The target was an RND efflux pump membrane fusion protein barrel-sandwich domain-containing protein.

Target sequence: MTLKPIVFLLALGPGAALAQEAERFDCLIDPSQVLEIGSATDGVIEQVFVSRGDSVKAGDMIAKLESKAEEAQLTYARERAQDMGPIEIARSKVTLLQKAADRATEMGKRNVMADAQVQEAQTSAEVAQLELRAAELDQNLAKLDLERVEAQLERREIRSPIDGIVITRMMGPGEYVYSQTPVAQLAQIDPLHVEVFLPTSMYDQVKAGQVARVYPAAPVGGEYDAKVIVVDKVFDAASDTFGVRLALANPEGKLPAGIDCTVSFPQP

Starting nanobody, numbered sequentially along the chain: QLQLVESGGGLVQAGGSMRLSCAASGSFRNYYTGWHRQAPGKQRELVAAIVLRRPNYDDSVKGRFTISRDNTKNTVYLQMNSLKVEDTAVYYCARRPLRDPGKTYWGQGTQVTVSS

Predicted structure:
Amino acid sequence: MTLKPIVFLLALGPGAALAQEAERFDCLIDPSQVLEIGSATDGVIEQVFVSRGDSVKAGDMIAKLESKAEEAQLTYARERAQDMGPIEIARSKVTLLQKAADRATEMGKRNVMADAQVQEAQTSAEVAQLELRAAELDQNLAKLDLERVEAQLERREIRSPIDGIVITRMMGPGEYVYSQTPVAQLAQIDPLHVEVFLPTSMYDQVKAGQVARVYPAAPVGGEYDAKVIVVDKVFDAASDTFGVRLALANPEGKLPAGIDCTVSFPQP
Amino acid sequence: QLQLVESGGGLVQAGGSMRLSCAASGSFRNYYTGWHRQAPGKQRELVAAIVLRRPNYDDSVKGRFTISRDNTKNTVYLQMNSLKVEDTAVYYCARRPLRDPGKTYWGQGTQVTVSS
Repeated sequence: MTLKPIVFLLALGPGAALAQEAERFDCLIDPSQVLEIGSATDGVIEQVFVSRGDSVKAGDMIAKLESKAEEAQLTYARERAQDMGPIEIARSKVTLLQKAADRATEMGKRNVMADAQVQEAQTSAEVAQLELRAAELDQNLAKLDLERVEAQLERREIRSPIDGIVITRMMGPGEYVYSQTPVAQLAQIDPLHVEVFLPTSMYDQVKAGQVARVYPAAPVGGEYDAKVIVVDKVFDAASDTFGVRLALANPEGKLPAGIDCTVSFPQP
Repeated sequence: QLQLVESGGGLVQAGGSMRLSCAASGSFRNYYTGWHRQAPGKQRELVAAIVLRRPNYDDSVKGRFTISRDNTKNTVYLQMNSLKVEDTAVYYCARRPLRDPGKTYWGQGTQVTVSS
């Protein structure tokens, strides 16, 4: 009685159409901008309103230069621009002399007043009108001068051009700055930029607008979606690569910049 | 301002091995780094490059040379195995920004001579 070996043919189940896991490529997560913010003009720093690690919004004041002379000029220019006295005087004169000219014209039509007297009254009213226009021009020029002085004072204020994080405060109160001397360094970390360099053979597989999965390195970790915003059209022959930049939304600023990552580009 | 210093060159017999090092005074993190060589009477040519952790090799050195990088020491290495007489050249280290326009910085070079 001989037992024959039974060969089991393993039936392959319905072939799982397993998408092969997308290859991961090394990447860098960096700030979208790094800016050195400097003064528009020369002067002594009166106050710095930021410290390392502070969040700022576009338009927030970072520092202010001493500005007593500019503030005094502003006060003077404002008083000049607000003074309605010359216009009010000129309007009253127009009212008076126009009424006199209207009466003289009527009397001239009735042959009660000589033509020379009618003409004199009309000319006086015309001069009053010209004087009113001159007073209106002078006030408009004073308003323009106020705008000029306001702009000069604004140059004593150092404001952030971006929403961001203060990396470094480079200057402090009492220090003298020259035009464009850096006072603070800012980083924009929303969005973040993800930089990856792919082999040139992949050029047709990556397109602007495509979503990729970004995996920050430990200990940060996690998984994030990022959108391709730049695909370099100029290849690097030495490395046989082309650059791809992705935008990674970071609205709460929770993901730090300056870290390594990997990225995968899922197939459509 | 940036300084790149190559070391490890010299004379070696064909079939031998040699390791070149390039120490930088600044970071390699956001940079292309690579090794180029120039034989007498020839133009400087690429040997190997590394971007992030992805190496690229000239066909003449594939399988024999290995480029690596240690960002904590700001140093890039070229391990050269199975050396041939035609590998004789001055070897230069290079660093260039990955993405932004920028200048390629070159080291002074180190001589590698492979004798038969």

All structures and outcomes below were predicted rather than measured, and may not reflect real binding.

For the R29T/A49Y mutant, the prediction was severely impaired binding. In the starting design, binder Arg29 in CDR1 formed salt bridges with target Asp30 and Asp260 and hydrogen bonds to the backbone of Gly258 and Ile259, while binder Ala49 in CDR2 grazed target Ala238 and Ser239. The mutant could not be placed reliably on the target. Threonine lacks arginine's reach and charge, and tyrosine adds considerable bulk, so either edit could have contributed. The starting sequence remained the working design.

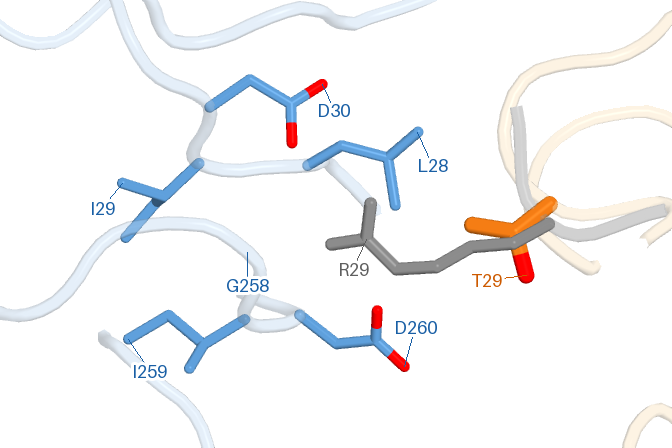
R29T overlaid on the earlier pose, with the old side chain gray, the new one orange and target residues, including Asp30 and Asp260, blue. In every panel, a dashed line is a polar contact in that particular model; only those that persist from model to model count as bonds in the text.

A49Y alone was expected to leave the binder far less able to bind. The light contact of binder Ala49 with target Ala238 and Ser239 gave way to an uncertain binding mode, suggesting that there was no room for an aromatic ring against this target loop. The edit was discarded.

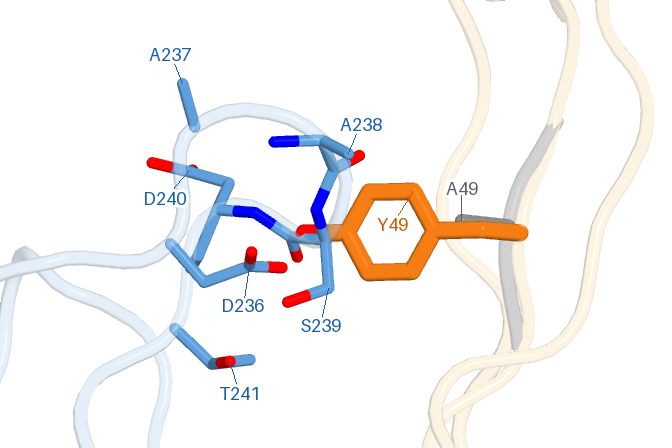
A49Y overlaid on the earlier pose, beside target residues Asp236 to Thr241.

The predicted affinity of L52F/R99Y was far lower than that of the working design. Binder Leu52 in CDR2 had rested against target Asp26, Cys27, Leu28 and Phe197, and binder Arg99 in CDR3 had formed a salt bridge with target Glu195. No dependable complex emerged. Crowding by phenylalanine and loss of the charge pair were both plausible causes, and neither edit was kept.

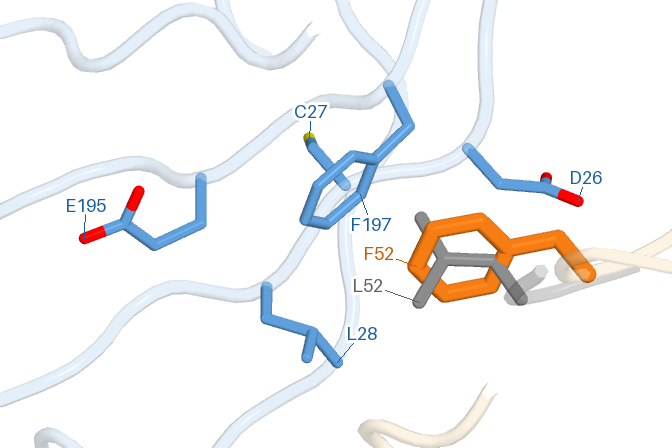
L52F with target Asp26, Cys27, Leu28, Glu195 and Phe197.

Where R29Q/Y32L/R99V was made, computed affinity fell steeply. The edits removed the charges that paired binder Arg29 and Arg99 with target carboxylates, along with the ring of binder Tyr32 in CDR1, which had lain against target Ala238 and Ser239. The new contacts were too uncertain to apportion the loss, and the working design was unchanged.

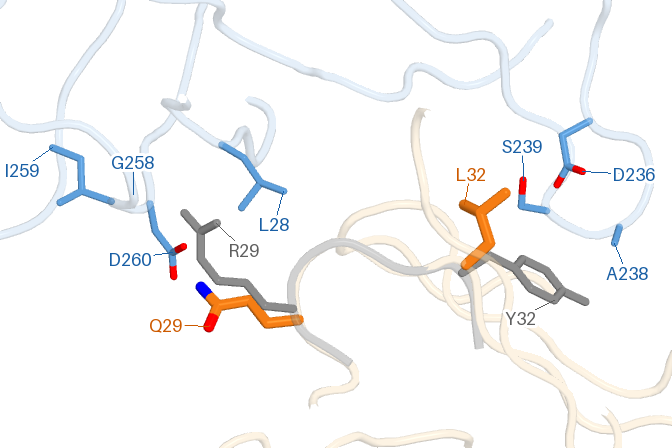
R29Q and Y32L overlaid on the earlier pose, near target Ala238, Ser239, Gly258 and Asp260.

R29I/A49L/R96H was predicted to underperform the working design by a wide margin. Binder Arg96 in CDR3 had formed a salt bridge with target Asp236, which a shorter, mostly neutral histidine would be unlikely to maintain. However, the mutant also removed the polar end of binder Arg29 and enlarged Ala49, so no single cause could be assigned. It had no well-defined binding mode and was dropped.

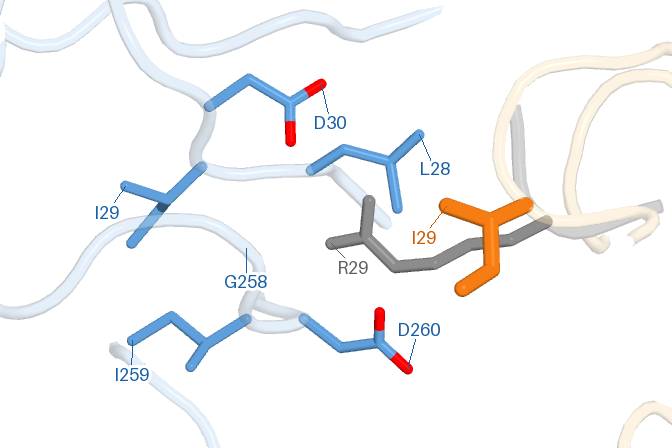
R29I overlaid on the earlier pose, near target Asp30, Gly258, Ile259 and Asp260.

For F28I, modelling indicated improved binding. Neither phenylalanine nor isoleucine at this CDR1 position made a persistent contact with the target, although elsewhere binder Ala49 now settled against target Ala238. The effect may have been indirect, through the shape of the binder's loops, since contacts at the edited site did not explain it. This mutant became the working design.

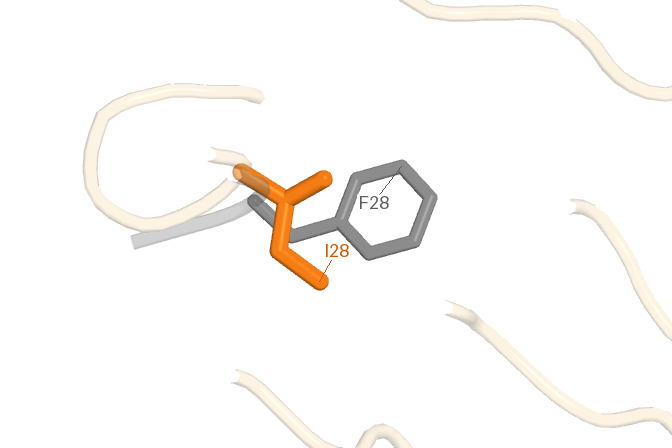
F28I, with no target residue close enough to be drawn.

The L98I mutant was expected to be less able to bind the target. Both side chains at this CDR3 position contacted target Phe197, but the surrounding contacts shifted. Binder Tyr32 gained target Phe197 and lost Ala238, binder Val51 lost target Ser239, and binder Arg99 gained a salt bridge to target Asp30. Branching closer to the backbone may have made a poorer fit despite similar hydrophobicity. Leucine was retained.

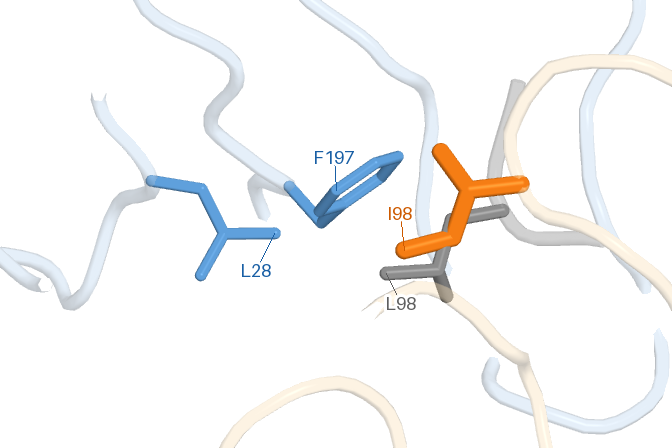
L98I with target Leu28 and Phe197.

Compared with the working design, N30Y/T33L had a higher predicted affinity. In CDR1, binder Asn30 had by this stage only brushed target Leu28 and Asp30, whereas Tyr30 lay against both and hydrogen-bonded to the aspartate. Neither Thr33 nor Leu33 of the binder engaged the target consistently. Elsewhere, binder Tyr32 reached target Phe197, and binder Arg99 replaced Arg29 as the salt-bridge partner of target Asp30. Arg29 also lost its packing against target Leu28 and Gly258 but recovered a hydrogen bond to the Gly258 backbone. Tyrosine's ring and hydroxyl plausibly suited this mixed nonpolar and acidic patch, though the edits were not tested separately. Both were carried forward.

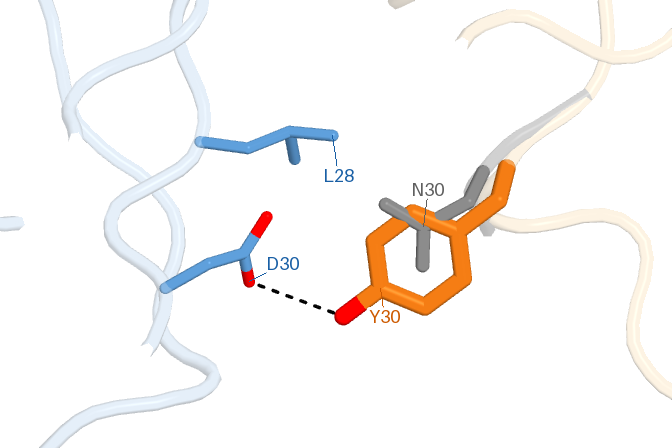
N30Y with target Leu28 and Asp30.

With Y32A/V51I/R53K, computed affinity climbed. Binder Ala32 gave up the contacts that tyrosine had made with target Phe197, Asp236 and Ser239. In CDR2, binder Ile51 kept valine's contacts with target Phe197 and Ser239 but not Thr241, and binder Lys53 stayed against target Asp26 without arginine's salt bridge. These changes were all losses of contact and did not explain the improvement. All three edits entered the working design.

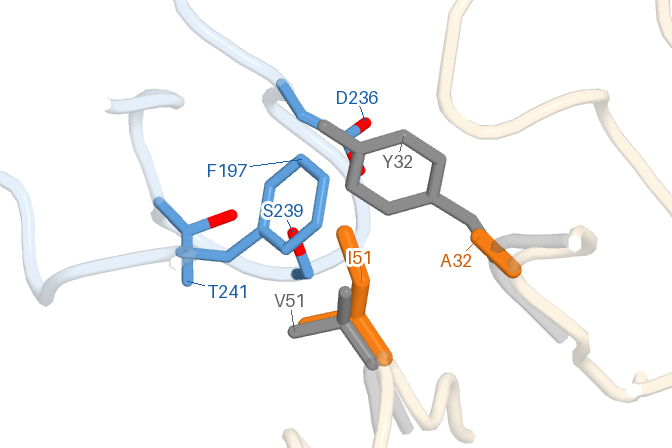
V51I and Y32A with target Phe197, Asp236, Ser239 and Thr241.

Set against the working design, L52N/L98S was predicted to perform far worse. Binder Leu52 had covered the target strand from Asp26 to Leu28, and both it and binder Leu98 had contacted target Phe197. With small polar residues in their place, no reliable complex was obtained, probably because the target's nonpolar side chains had lost their hydrophobic partners. Both leucines were kept.

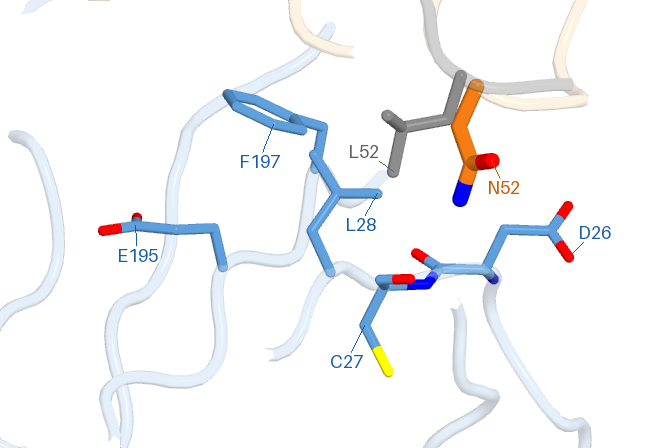
L52N overlaid on the earlier pose, near target Asp26, Cys27, Leu28 and Phe197.

The prediction for I51R/R96I/L98F was greatly impaired binding. Binder Ile51 and Leu98 had both leaned on target Phe197, and binder Arg96 had paired with target Asp236. The edits introduced a charge and extra bulk beside the aromatic ring while removing the aspartate's partner. Any of these could have accounted for the poorly defined complex, and none was adopted.

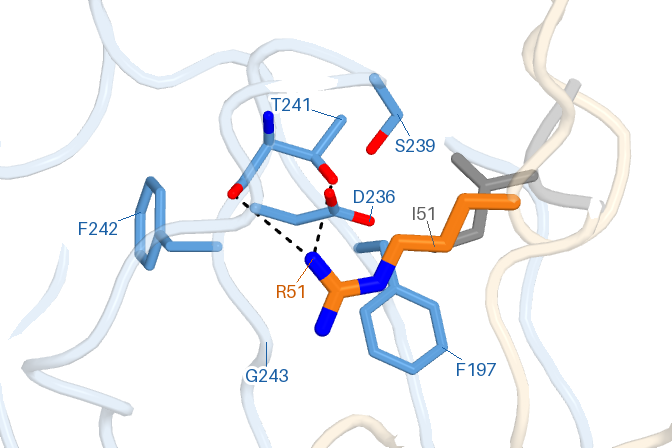
I51R with nearby target residues, including Phe197, Asp236, Ser239 and Thr241.

R96T alone was expected to leave the binder much less able to bind. Threonine is too short and lacks the charge to reproduce the salt bridge from binder Arg96 to target Asp236, and the mutant found no convincing position on the target. This isolated edit suggested that the charge pair anchored the interface, and arginine was retained.

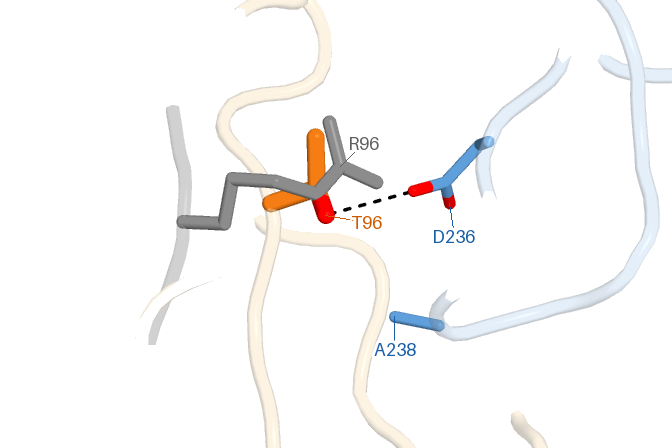
R96T with target Asp236 and Ala238.

The modelled affinity of R29S/L98A/R99H was far below that of the working design. Binder Arg29 had held target Asp260 and the backbone of Gly258 and Ile259, and binder Leu98 had contacted target Phe197. Binder Arg99 had paired with target Asp30, while lying near the like charge of target Arg245. Any relief of that repulsion was presumably outweighed by lost pairing and packing, although the new contacts could not be established. The mutant was set aside.

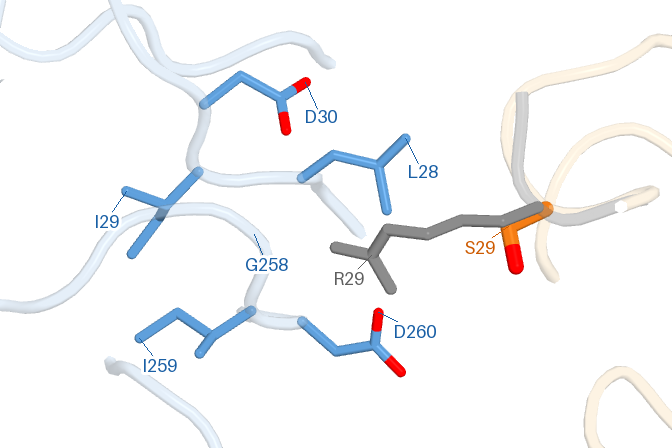
R29S overlaid on the earlier pose, near target Gly258, Ile259 and Asp260.

Where I51F/R96N/R99Y was introduced, predicted affinity dropped sharply. The edits removed the binder arginines paired with target Asp236 and Asp30, and put a larger ring where binder Ile51 had met target Phe197 and Ser239. No trustworthy arrangement resulted. By analogy with R96T, losing Arg96 may have been sufficient, so little could be inferred about the other two edits. The working design stood.

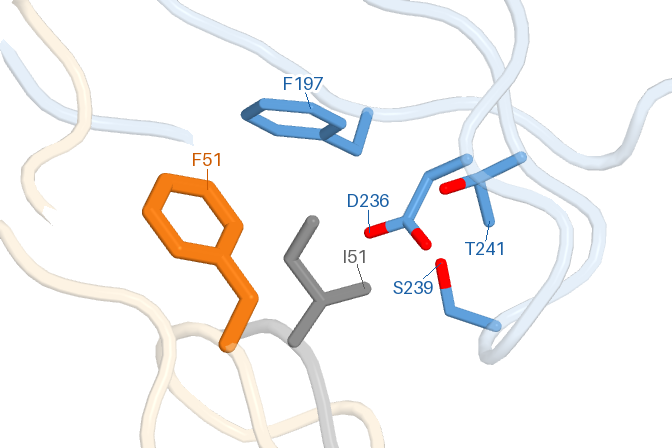
I51F with target Phe197, Asp236, Ser239 and Thr241.

Y30M/K53E/R54L fell far short of the working design in the predictions. Methionine lacks the hydroxyl of binder Tyr30, which had hydrogen-bonded to target Asp30. Glutamate put a negative charge where binder Lys53 had touched target Asp26, and leucine shortened binder Arg54, a CDR2 residue that had rested on target Pro199. Repulsion from the acidic strand was a plausible contributor, but the mutant's placement was uncertain and the edits were not separated. None was kept.

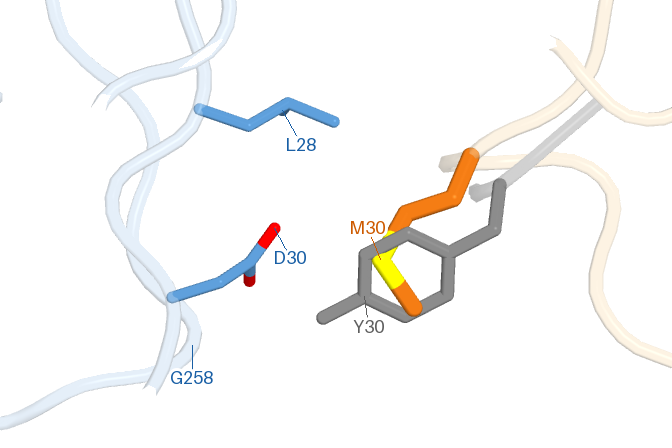
Y30M overlaid on the earlier pose, near target Leu28, Asp30 and Gly258.

For R96Y, the computed result was strongly impaired binding. The salt bridge from binder Arg96 to target Asp236 was again removed, and no clear binding mode remained. A large aromatic residue thus failed as the small threonine had, pointing to a need for positive charge rather than bulk alone. Arg96 stayed in place.

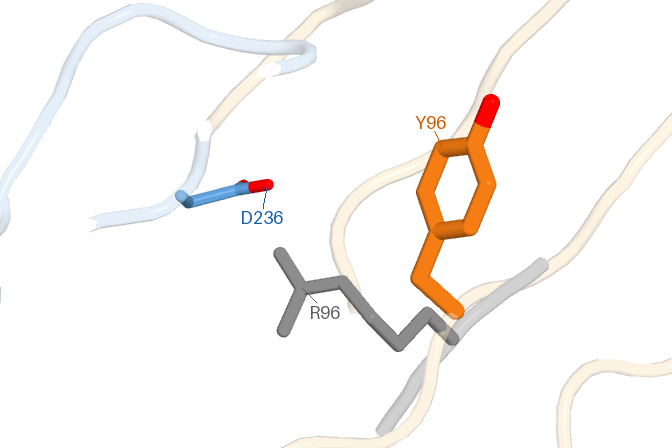
R96Y overlaid on the earlier pose, beside target Asp236.

The K53R reversion was expected to leave the binder about as able to bind as before. Binder Arg53 kept lysine's contact with target Asp26 and added salt bridges to Asp26 and Asp260, while binder Arg96 gained packing against target Asp236. The extra pairings brought no evident benefit, perhaps because exposed salt bridges compete with water. The result also suggested that the earlier gain from Y32A/V51I/R53K owed more to one or both of the other edits. Lys53 was retained.

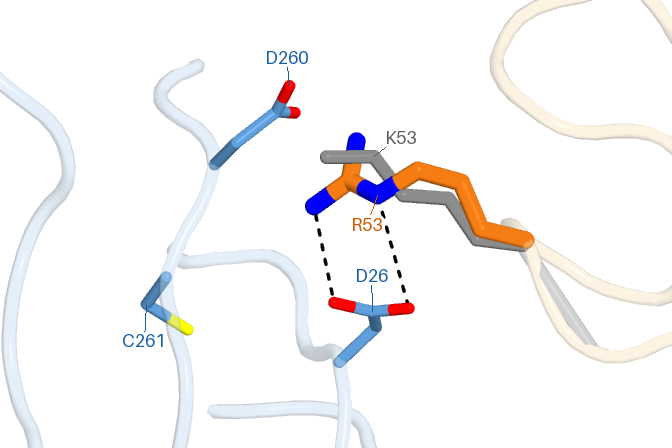
K53R with target Asp26, Asp260 and Cys261.

The best design overall carried F28I/N30Y/Y32A/T33L/V51I/R53K. It was predicted to bind far better than the starting nanobody, and its interface was modelled with confidence.

Final sequence: QLQLVESGGGLVQAGGSMRLSCAASGSIRYYALGWHRQAPGKQRELVAAIILKRPNYDDSVKGRFTISRDNTKNTVYLQMNSLKVEDTAVYYCARRPLRDPGKTYWGQGTQVTVSS

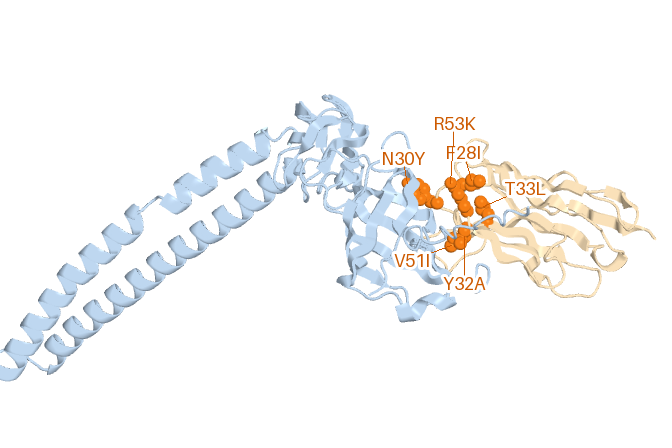
The final complex, with the target pale blue, the binder pale orange and the side chains that differ from the start shown as orange spheres.

Taken together, the predictions favored a binder that covered target Phe197 and Leu28 with hydrophobic side chains and met the surrounding aspartates with positive charge. Binder Ile51, Leu52 and Leu98 supplied the aliphatic contacts, with leucine preferred to isoleucine at position 98. Binder Arg96, paired with target Asp236, was the best-supported charge requirement. Binder Arg29 and Arg99 engaged target Asp260 and Asp30, respectively, but were only replaced alongside other edits, and either lysine or arginine served at position 53. The target loop at Ala238 and Ser239 was met by binder Leu46, Asn56 and a small residue, alanine, at position 49. The predictions also favored binder Ile28 and, within combined edits, Tyr30 against target Leu28 and Asp30, together with Ala32 and Leu33 in the binder.

They disfavored neutral replacements for binder Arg96 and a bulky ring at position 49. Combinations that removed Arg29 or Arg99, put polar or aromatic residues at positions 51, 52 or 98, or placed an acid at position 53 also fared poorly, although the individual edits in them were not shown to be responsible.